# Designing a nanobody against a DUF2218 domain-containing protein

A glutamate sits on a strand of this target, a DUF2218 domain-containing protein from Rhodocyclales, among arginines and nonpolar side chains that face a nanobody binder. Nothing here is measured in a lab: all structures and outcomes are computed.

Target sequence: MIQLQTRFAAAEPGKMILKLCKHFRHKVPTVFDATRGEVDFQPGRCVLSAEVDAVHVYIEGADNKEIGRMQYVLDDHVRRFLRASTLVLHWSEAQADTTAPRA

Starting binder sequence: QVQLVESGGGLVQAGDSLRVSCAGSGFTFKMYEMGWFRQAPGKEREFVASISLLGRTNYADSVRGRFTISRDNAESMMYLQMNSLKPEDTAVYYCAATSRYLRNRNAPSSWDYWGQGTQVTVSS

In silico complex, binder last:
């Protein structure tokens, strides 16, 4: 199981989650509200979470092919929806035993 | 405020089946990942099973193939069907919930809300 995360700035994180999830819902199973979304990329799982002035993106997949596909799709859609051609998403490991923040 | 209430625990014999339930209130149930943990006397609380917003399940190896987690979002209920019970399954079973992503489903610290627990005792 490969687990990665990224974070991108968004003035209105909740609106961004809604835009992305409404788009994905037409193609793959998706459940969401303004604070969180879960997307089943079939295969692969993605969770979007609203933070203060940012959206956190978590992905998990069985292998590099699944992960690479989700990264490609997410990078492309975030760039388009933010209209930010210079935006580069920096993906890092989301380790099972890290000290990630708890709300 | 968030409340999780377990029910359905009891005393059964080895080989029997039992279903425990968790009722959730005070939150939008469908937007939470739900899980079961258990704790035997003198032991640390351990992960049993989880079910995501979209119904993806995960199981501890010790229960895989014997236990089935499920959820009914319309009734705000989560269930654990426990088949082929063994004395080592004896524990207090806890319902847990979180609205955040899970990095480590096995760690209790990854879960935000907890029920009071229901006792399951399996005699040989």
């Amino acid at each position: 199981m490969i687990q990665l995360q990224t974070r991108f700035a968004a003035a209105e994180p909740g609106k961004m989650i809604l835009k992305l999830c409404k788009h994905f819902r037409h193609k793959v199973p998706t459940v969401f509200d303004a604070t969180r979304g879960e997307v089943d990329f079939q295969p692969g799982r993605c969770v979007l979470s609203a933070e203060v002035d940012a959206v956190h993106v978590y992905i998990e997949g069985a292998d590099n092919k699944e992960i690479g596909r989700m990264q490609y799709v997410l990078d492309d859609h975030v760039r388009r929806f933010l209209r930010a051609s210079t935006l580069v998403l920096h993906w890092s490991e989301a380790q099972a035993d890290t000290t990630a923040p708890r709300a | 405020q968030v409340q999780l209430v377990e029910s359905g625990g009891g005393l059964v014999q080895a080989g029997d089946s039992l279903r425990v339930s968790c009722a959730g209130s005070g939150f939008t149930f469908k937007m939470y990942e739900m899980g079961w943990f258990r704790q035997a006397p003198g032991k640390e609380r351990e992960f049993v099973a989880s079910i995501s917003l979209l119904g993806r399940t995960n199981y501890a190896d010790s229960v895989r193939g014997r236990f089935t987690i499920s959820r009914d979002n319309a009734e705000s209920m989560m269930y654990l069907q426990m088949n082929s019970l063994k004395p080592e399954d004896t524990a207090v079973y806890y319902c847990a919930a979180t609205s955040r992503y899970l990095r480590n489903r096995n760690a209790p610290s990854s879960w935000d809300y907890w029920g009071q627990g229901t006792q399951v005792t399996v005699s040989s």

Numbering is sequential along each chain. Every swap is in the binder, and each trial is compared with the reference, the best design so far.

Initially, the binder's CDR1 and CDR2 loops cover the target's Val31 and that glutamate, Glu38, while CDR3 reaches the target's Arg36, Val47 and Tyr58.

## Trial 1

Q: Should I worry that methionine 31 to valine with leucine 54 to phenylalanine might wreck binding?

A: Yes, predicted binding is far worse. The binder's Met31 (CDR1) lies against target residues 31–33, and its Leu54 (CDR2) against 29–31 and 38–40. Valine shortens one contact and phenylalanine may crowd the other, but no reliable pose emerges to tell.

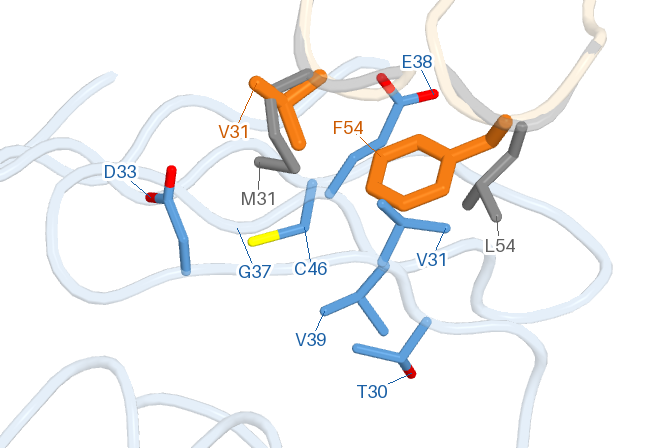
Methionine 31 to valine and leucine 54 to phenylalanine near the target's Val31 and Glu38, with old side chains gray, new ones orange and target residues blue. These views use one predicted model apiece and draw its polar contacts as dashes; the text goes by what most predictions agree on, which may be fewer bonds.

## Trial 2

Q: Does the variant with lysine 30 to methionine, glutamate 33 to tryptophan and leucine 54 to arginine grip more tightly?

A: Seemingly not; its modelled grip loosens sharply, leaving no dependable pose. In CDR1, Lys30 only grazes the target, but Glu33 forms a salt bridge with the target's Arg45, which tryptophan cannot. Arginine also brings charge to a partly nonpolar patch.

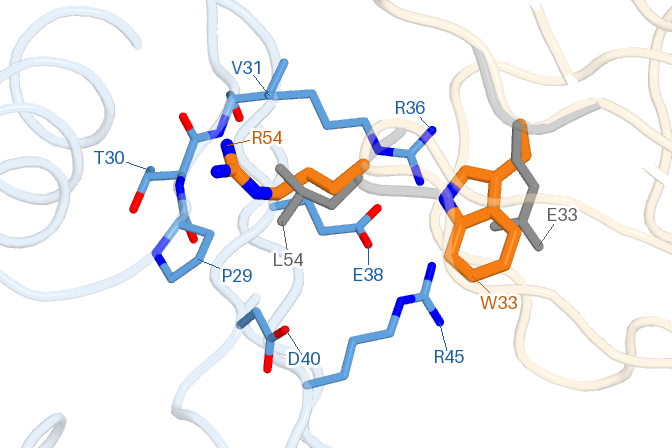
Leucine 54 to arginine and glutamate 33 to tryptophan, near the target's Val31 and Arg45.

## Trial 3

Q: What affinity change is expected from leucine 54 to glutamate with tyrosine 101 to leucine?

A: A large decrease, with no credible pose. Glutamate would probably be repelled by the target's Glu38 and Asp40. Leucine removes the CDR3 ring resting on the target's Val47, His56 and Tyr58.

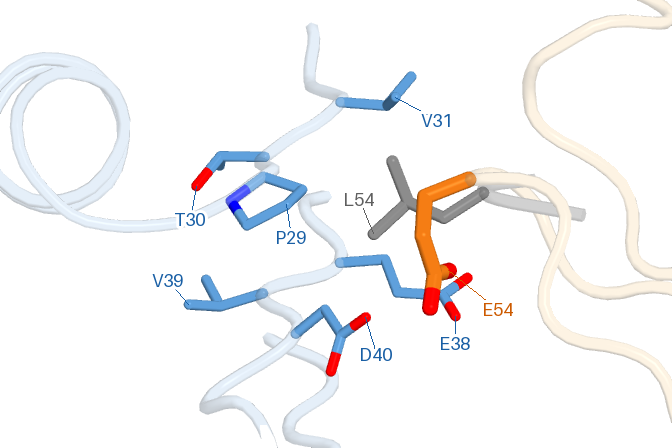
Leucine 54 to glutamate beside the target's Glu38 and Asp40.

## Trial 4

Q: Might methionine 31 to glutamate, arginine 100 to tryptophan and serine 110 to glutamine ruin binding?

A: Yes, it is predicted to worsen greatly, and the pose becomes uncertain. Glutamate puts an acid near the target's Asp33, a plausible cost. In CDR3, Arg100 bonds to the target's Arg36 through its backbone, and Ser110 has no steady contact, so their roles are unclear.

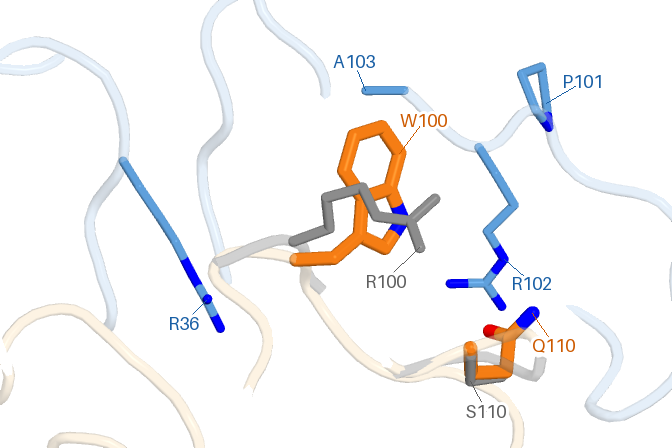
Arginine 100 to tryptophan and serine 110 to glutamine, with the target's Arg36 and Arg102.

## Trial 5

Q: Do serine 52 to histidine, leucine 54 to isoleucine and asparagine 104 to valine tighten the hold?

A: Seemingly not; the predicted hold loosens. In CDR2, histidine keeps serine's hydrogen bond to the target's Glu38, but isoleucine packs only on the target's Asp40. Position 104 (CDR3) loses a faint contact. The binder shifts and gives up salt bridges to the target's Arg45 and Glu60, which may outweigh its new CDR1 contacts.

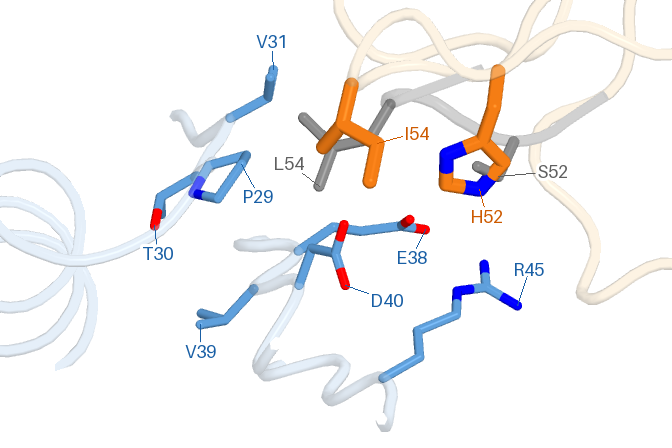
Leucine 54 to isoleucine and serine 52 to histidine, near the target's Glu38 and Asp40.

## Trial 6

Q: How should affinity respond to serine 52 to asparagine, leucine 53 to arginine and arginine 56 to tyrosine?

A: With a large predicted fall, and no trustworthy pose. In CDR2, Leu53 packs on the target's Val31, Arg36 and Glu38, so arginine there could meet a like charge. Tyrosine cannot keep Arg56's salt bridge to the target's Glu60, and asparagine lengthens the hydrogen-bond donor at 52.

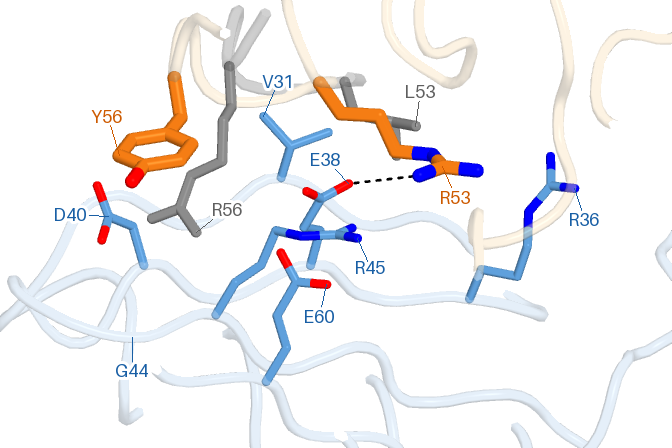
Leucine 53 to arginine and arginine 56 to tyrosine, near the target's Arg36 and Glu60.

## Trial 7

Q: Should I fear for binding with serine 52 to lysine and leucine 54 to histidine?

A: Yes, modelled binding is much poorer, with no settled pose. Lysine could in principle pair with the target's Glu38, but may be too long for serine's place. Histidine replaces leucine's nonpolar packing surface with a polar ring.

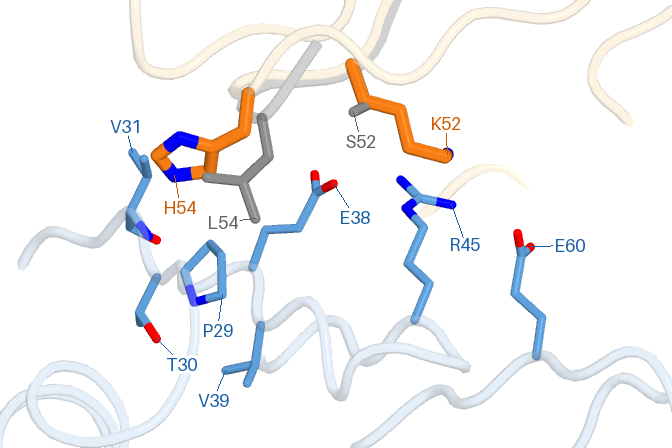
Leucine 54 to histidine and serine 52 to lysine, around the target's Glu38.

## Trial 8

Q: Is the grip firmer with glutamate 33 to asparagine, leucine 53 to valine and serine 99 to alanine?

A: Apparently not; it is predicted to slacken greatly, without a reliable pose. Asparagine forfeits the salt bridge to the target's Arg45, and valine may fall short of the target's Val31. Ser99 (CDR3) bonds to the target's Arg36 through its backbone, which alanine retains.

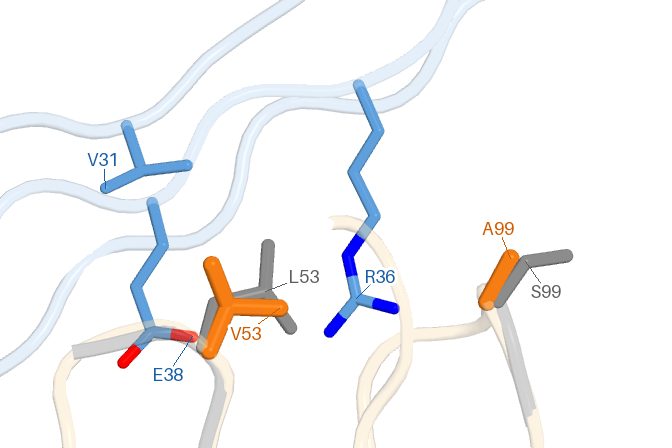
Leucine 53 to valine and serine 99 to alanine, near the target's Val31 and Arg36.

## Trial 9

Q: What is the expected affinity change for serine 52 to glutamine, leucine 54 to lysine and tyrosine 101 to isoleucine?

A: A steep decrease, and the binder cannot be placed with confidence. Two longer side chains may crowd the target's Glu38, while isoleucine lacks the flat ring that covers the target's Val47 and Tyr58.

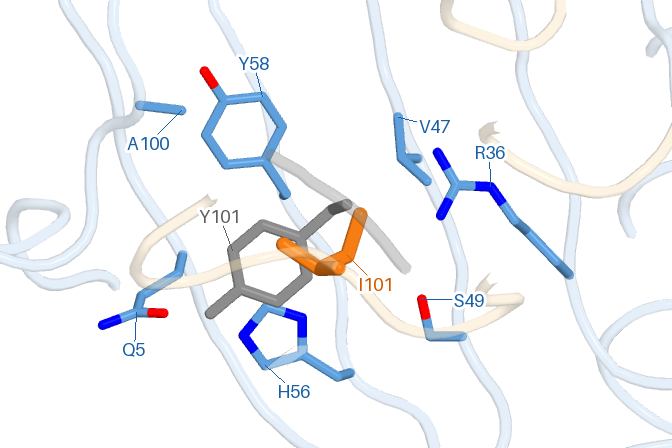
Tyrosine 101 to isoleucine beside the target's Val47, His56 and Tyr58.

## Trial 10

Q: I'm worried leucine 54 to alanine with leucine 102 to arginine might wreck binding. Should I be?

A: No, the pair is predicted to enhance it, and this becomes the reference. Alanine packs on just the target's Pro29 and Glu38, but its backbone now hydrogen-bonds to Glu38, perhaps because a small side chain lets CDR2 approach. Position 102 (CDR3) trades a faint touch on the target's Tyr58 for one on Asp97.

The pose shifts. The binder's Arg56 leaves the target's Glu60 for Asp40 and the Gly44 backbone, and the binder's Glu33 loses its salt bridge. Neither swap can be credited alone.

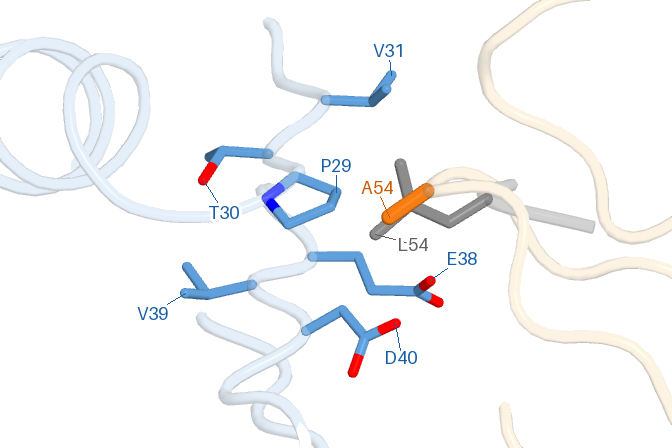
Leucine 54 to alanine beside the target's Pro29 and Glu38.

## Trial 11

Q: Does the variant with alanine 54 to glutamate and arginine 56 to asparagine hold on more tightly?

A: Seemingly not; its computed hold is far weaker, with no convincing pose. The swaps add an acid beside the target's Glu38 and remove the charge paired with its Asp40, both probably unsuited to this acidic patch.

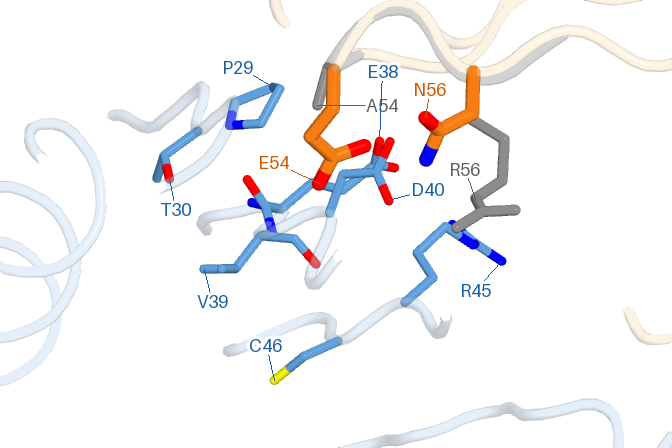
Alanine 54 to glutamate and arginine 56 to asparagine, near the target's Glu38 and Asp40.

## Trial 12

Q: What happens to expected affinity with serine 109 to alanine, serine 110 to asparagine and tyrosine 113 to proline?

A: It increases, making this the reference. None of these CDR3 positions had a steady contact. Now Ala109's backbone bonds to the target's Thr98, while Asn110 packs on the target's Asp97 and bonds to the Thr98 backbone. Pro113 stays clear, though it may stiffen the loop.

The binder's Glu33 regains its salt bridge, and its Arg102 and Arg103 now engage the target's Gln3 and Gln95. Together, the swaps seem to help CDR3 hold the target's C-terminal tail.

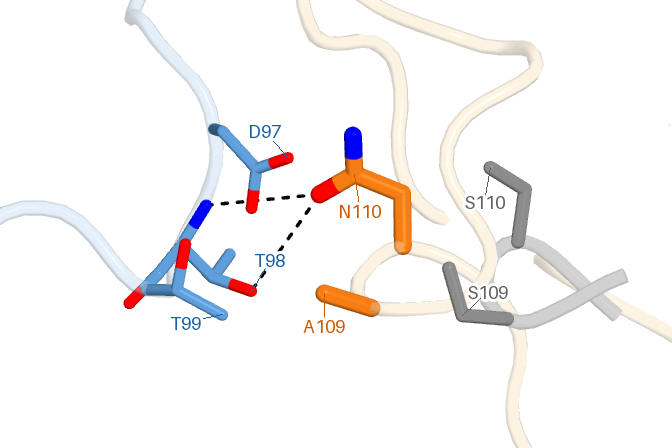
Serine 110 to asparagine and serine 109 to alanine, beside the target's Asp97 and Thr98.

## Trial 13

Q: Could serine 52 to aspartate, leucine 53 to tyrosine and arginine 102 to phenylalanine spoil binding?

A: Yes, predicted binding deteriorates badly, with no dependable pose. Aspartate would face the target's Glu38 with a like charge, and tyrosine may overfill the space by its Val31. Phenylalanine cannot reproduce arginine's side-chain hydrogen bond to the target's Gln95.

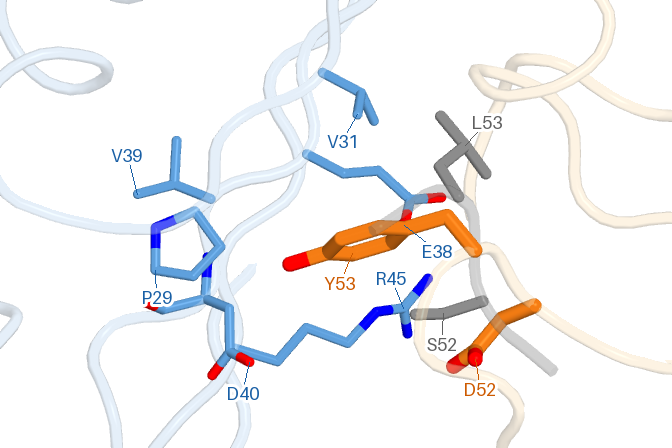
Leucine 53 to tyrosine and serine 52 to aspartate, near the target's Val31 and Glu38.

## Trial 14

Q: Do serine 52 to lysine, arginine 56 to aspartate and arginine 102 to glutamate strengthen the grip?

A: Evidently not in the prediction; it loosens drastically and the pose is unresolved. Aspartate would turn attraction to the target's Asp40 into repulsion. Glutamate reverses the charge lying along the target's Gln95, Ala96 and Thr98, and lysine again enlarges position 52.

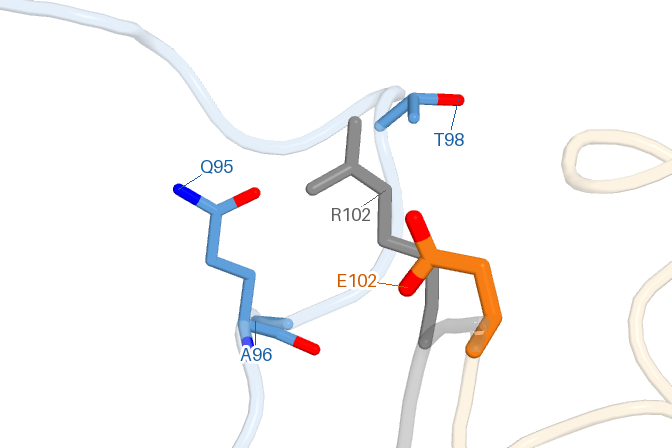
Arginine 102 to glutamate beside the target's Gln95, Ala96 and Thr98.

## Trial 15

Q: What affinity change is expected from tyrosine 32 to tryptophan, arginine 56 to leucine and tyrosine 101 to methionine?

A: A decrease. Position 32 (CDR1) only brushes the target's Arg36 either way. Leucine packs on the target's Asp40 and Arg45 but loses arginine's salt bridge and hydrogen bond. Methionine keeps the target's Val47 while leaving Tyr58 for Arg36 and Glu38. The binder's Glu33 bridge also goes, so lost polar pairings may explain the decline.

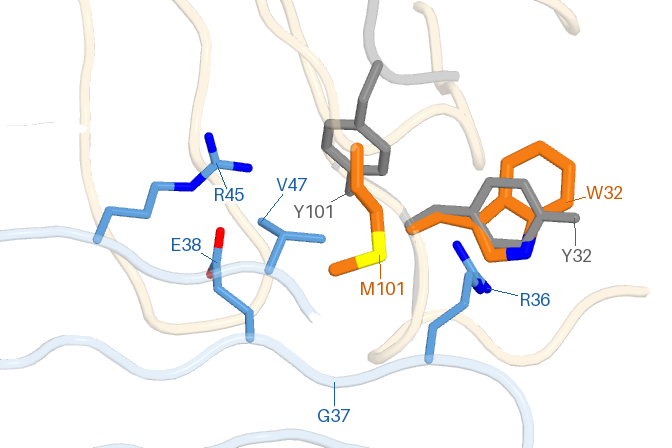
Tyrosine 101 to methionine and tyrosine 32 to tryptophan, near the target's Arg36 and Val47.

## Trial 16

Q: Should I worry about alanine 54 to valine, arginine 103 to serine and asparagine 104 to leucine?

A: Yes, binding is predicted to worsen. Valine touches more of the target but loses the backbone bond to its Glu38. Arg103 made a salt bridge with the target's Glu93 and backbone bonds to Gln3 and Gln95; serine merely rests on the target's Asp97. Position 104 stays marginal. The extra packing apparently cannot replace those bonds.

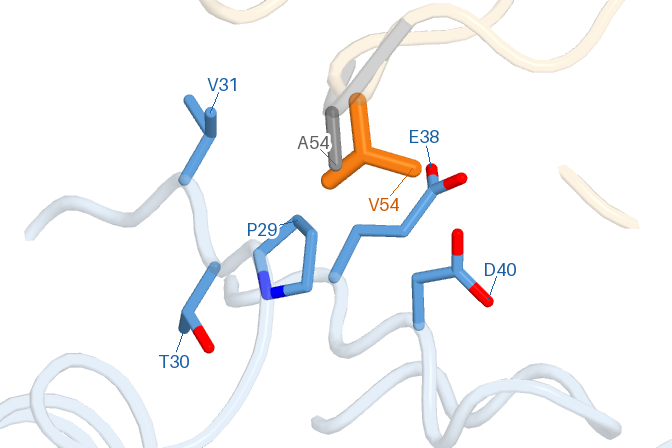
Alanine 54 to valine among the target's Pro29, Val31 and Glu38.

## Trial 17

Q: Does the variant with tyrosine 101 to phenylalanine and arginine 102 to leucine cling more tightly?

A: Seemingly not; its modelled grip is much looser. Phenylalanine keeps the packing on the target's Val47 and Tyr58 and adds a backbone bond to Thr98. Leucine abandons the target's Gln3 and Gln95 and only skims its Arg45. That points to position 102, although the swaps are not tested separately.

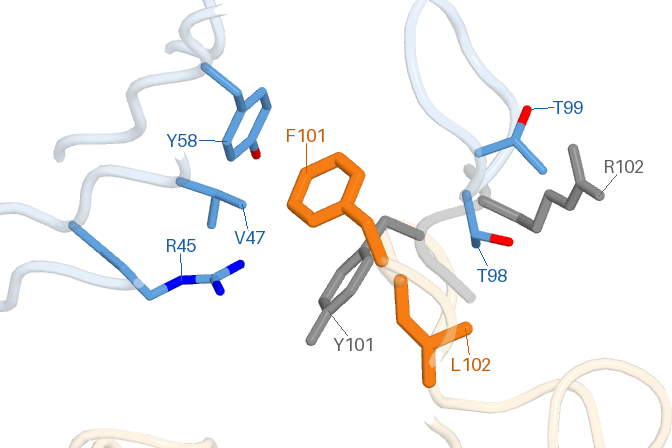
Tyrosine 101 to phenylalanine and arginine 102 to leucine, near the target's Tyr58 and Thr98.

## What this target wants

The best design, from trial 12, carries Ala54, Arg102, Ala109, Asn110 and Pro113. Its predicted binding is far better than the start's, with moderate confidence in the interface.

Final binder sequence: QVQLVESGGGLVQAGDSLRVSCAGSGFTFKMYEMGWFRQAPGKEREFVASISLAGRTNYADSVRGRFTISRDNAESMMYLQMNSLKPEDTAVYYCAATSRYRRNRNAPANWDPWGQGTQVTVSS

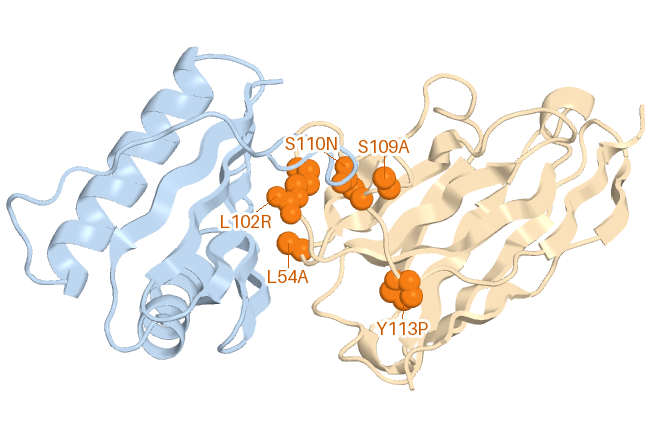
The final complex, with the target pale blue, the binder pale orange and changed side chains as orange spheres.

Every trial combines swaps, so single-position preferences are inferences. Around the target's Glu38, the predictions favor a compact CDR2: a small hydrogen-bond donor at 52, leucine at 53 and alanine at 54. They also favor complementary charges, with the binder's Arg56 facing the target's Asp40 and the binder's Glu33 facing its Arg45. The binder's Met31 supplies flexible packing on the target's Phe32, Asp33 and Arg36.

In CDR3, they favor tyrosine at 101 over the target's Val47 and Tyr58, arginines at 102 and 103 by its Gln3 and tail, and Ala109 and Asn110 by its Thr98. They argue against acids at binder positions 52, 54 and 56, bulky or charged side chains at 54, and trading the arginines' polar bonds for packing alone.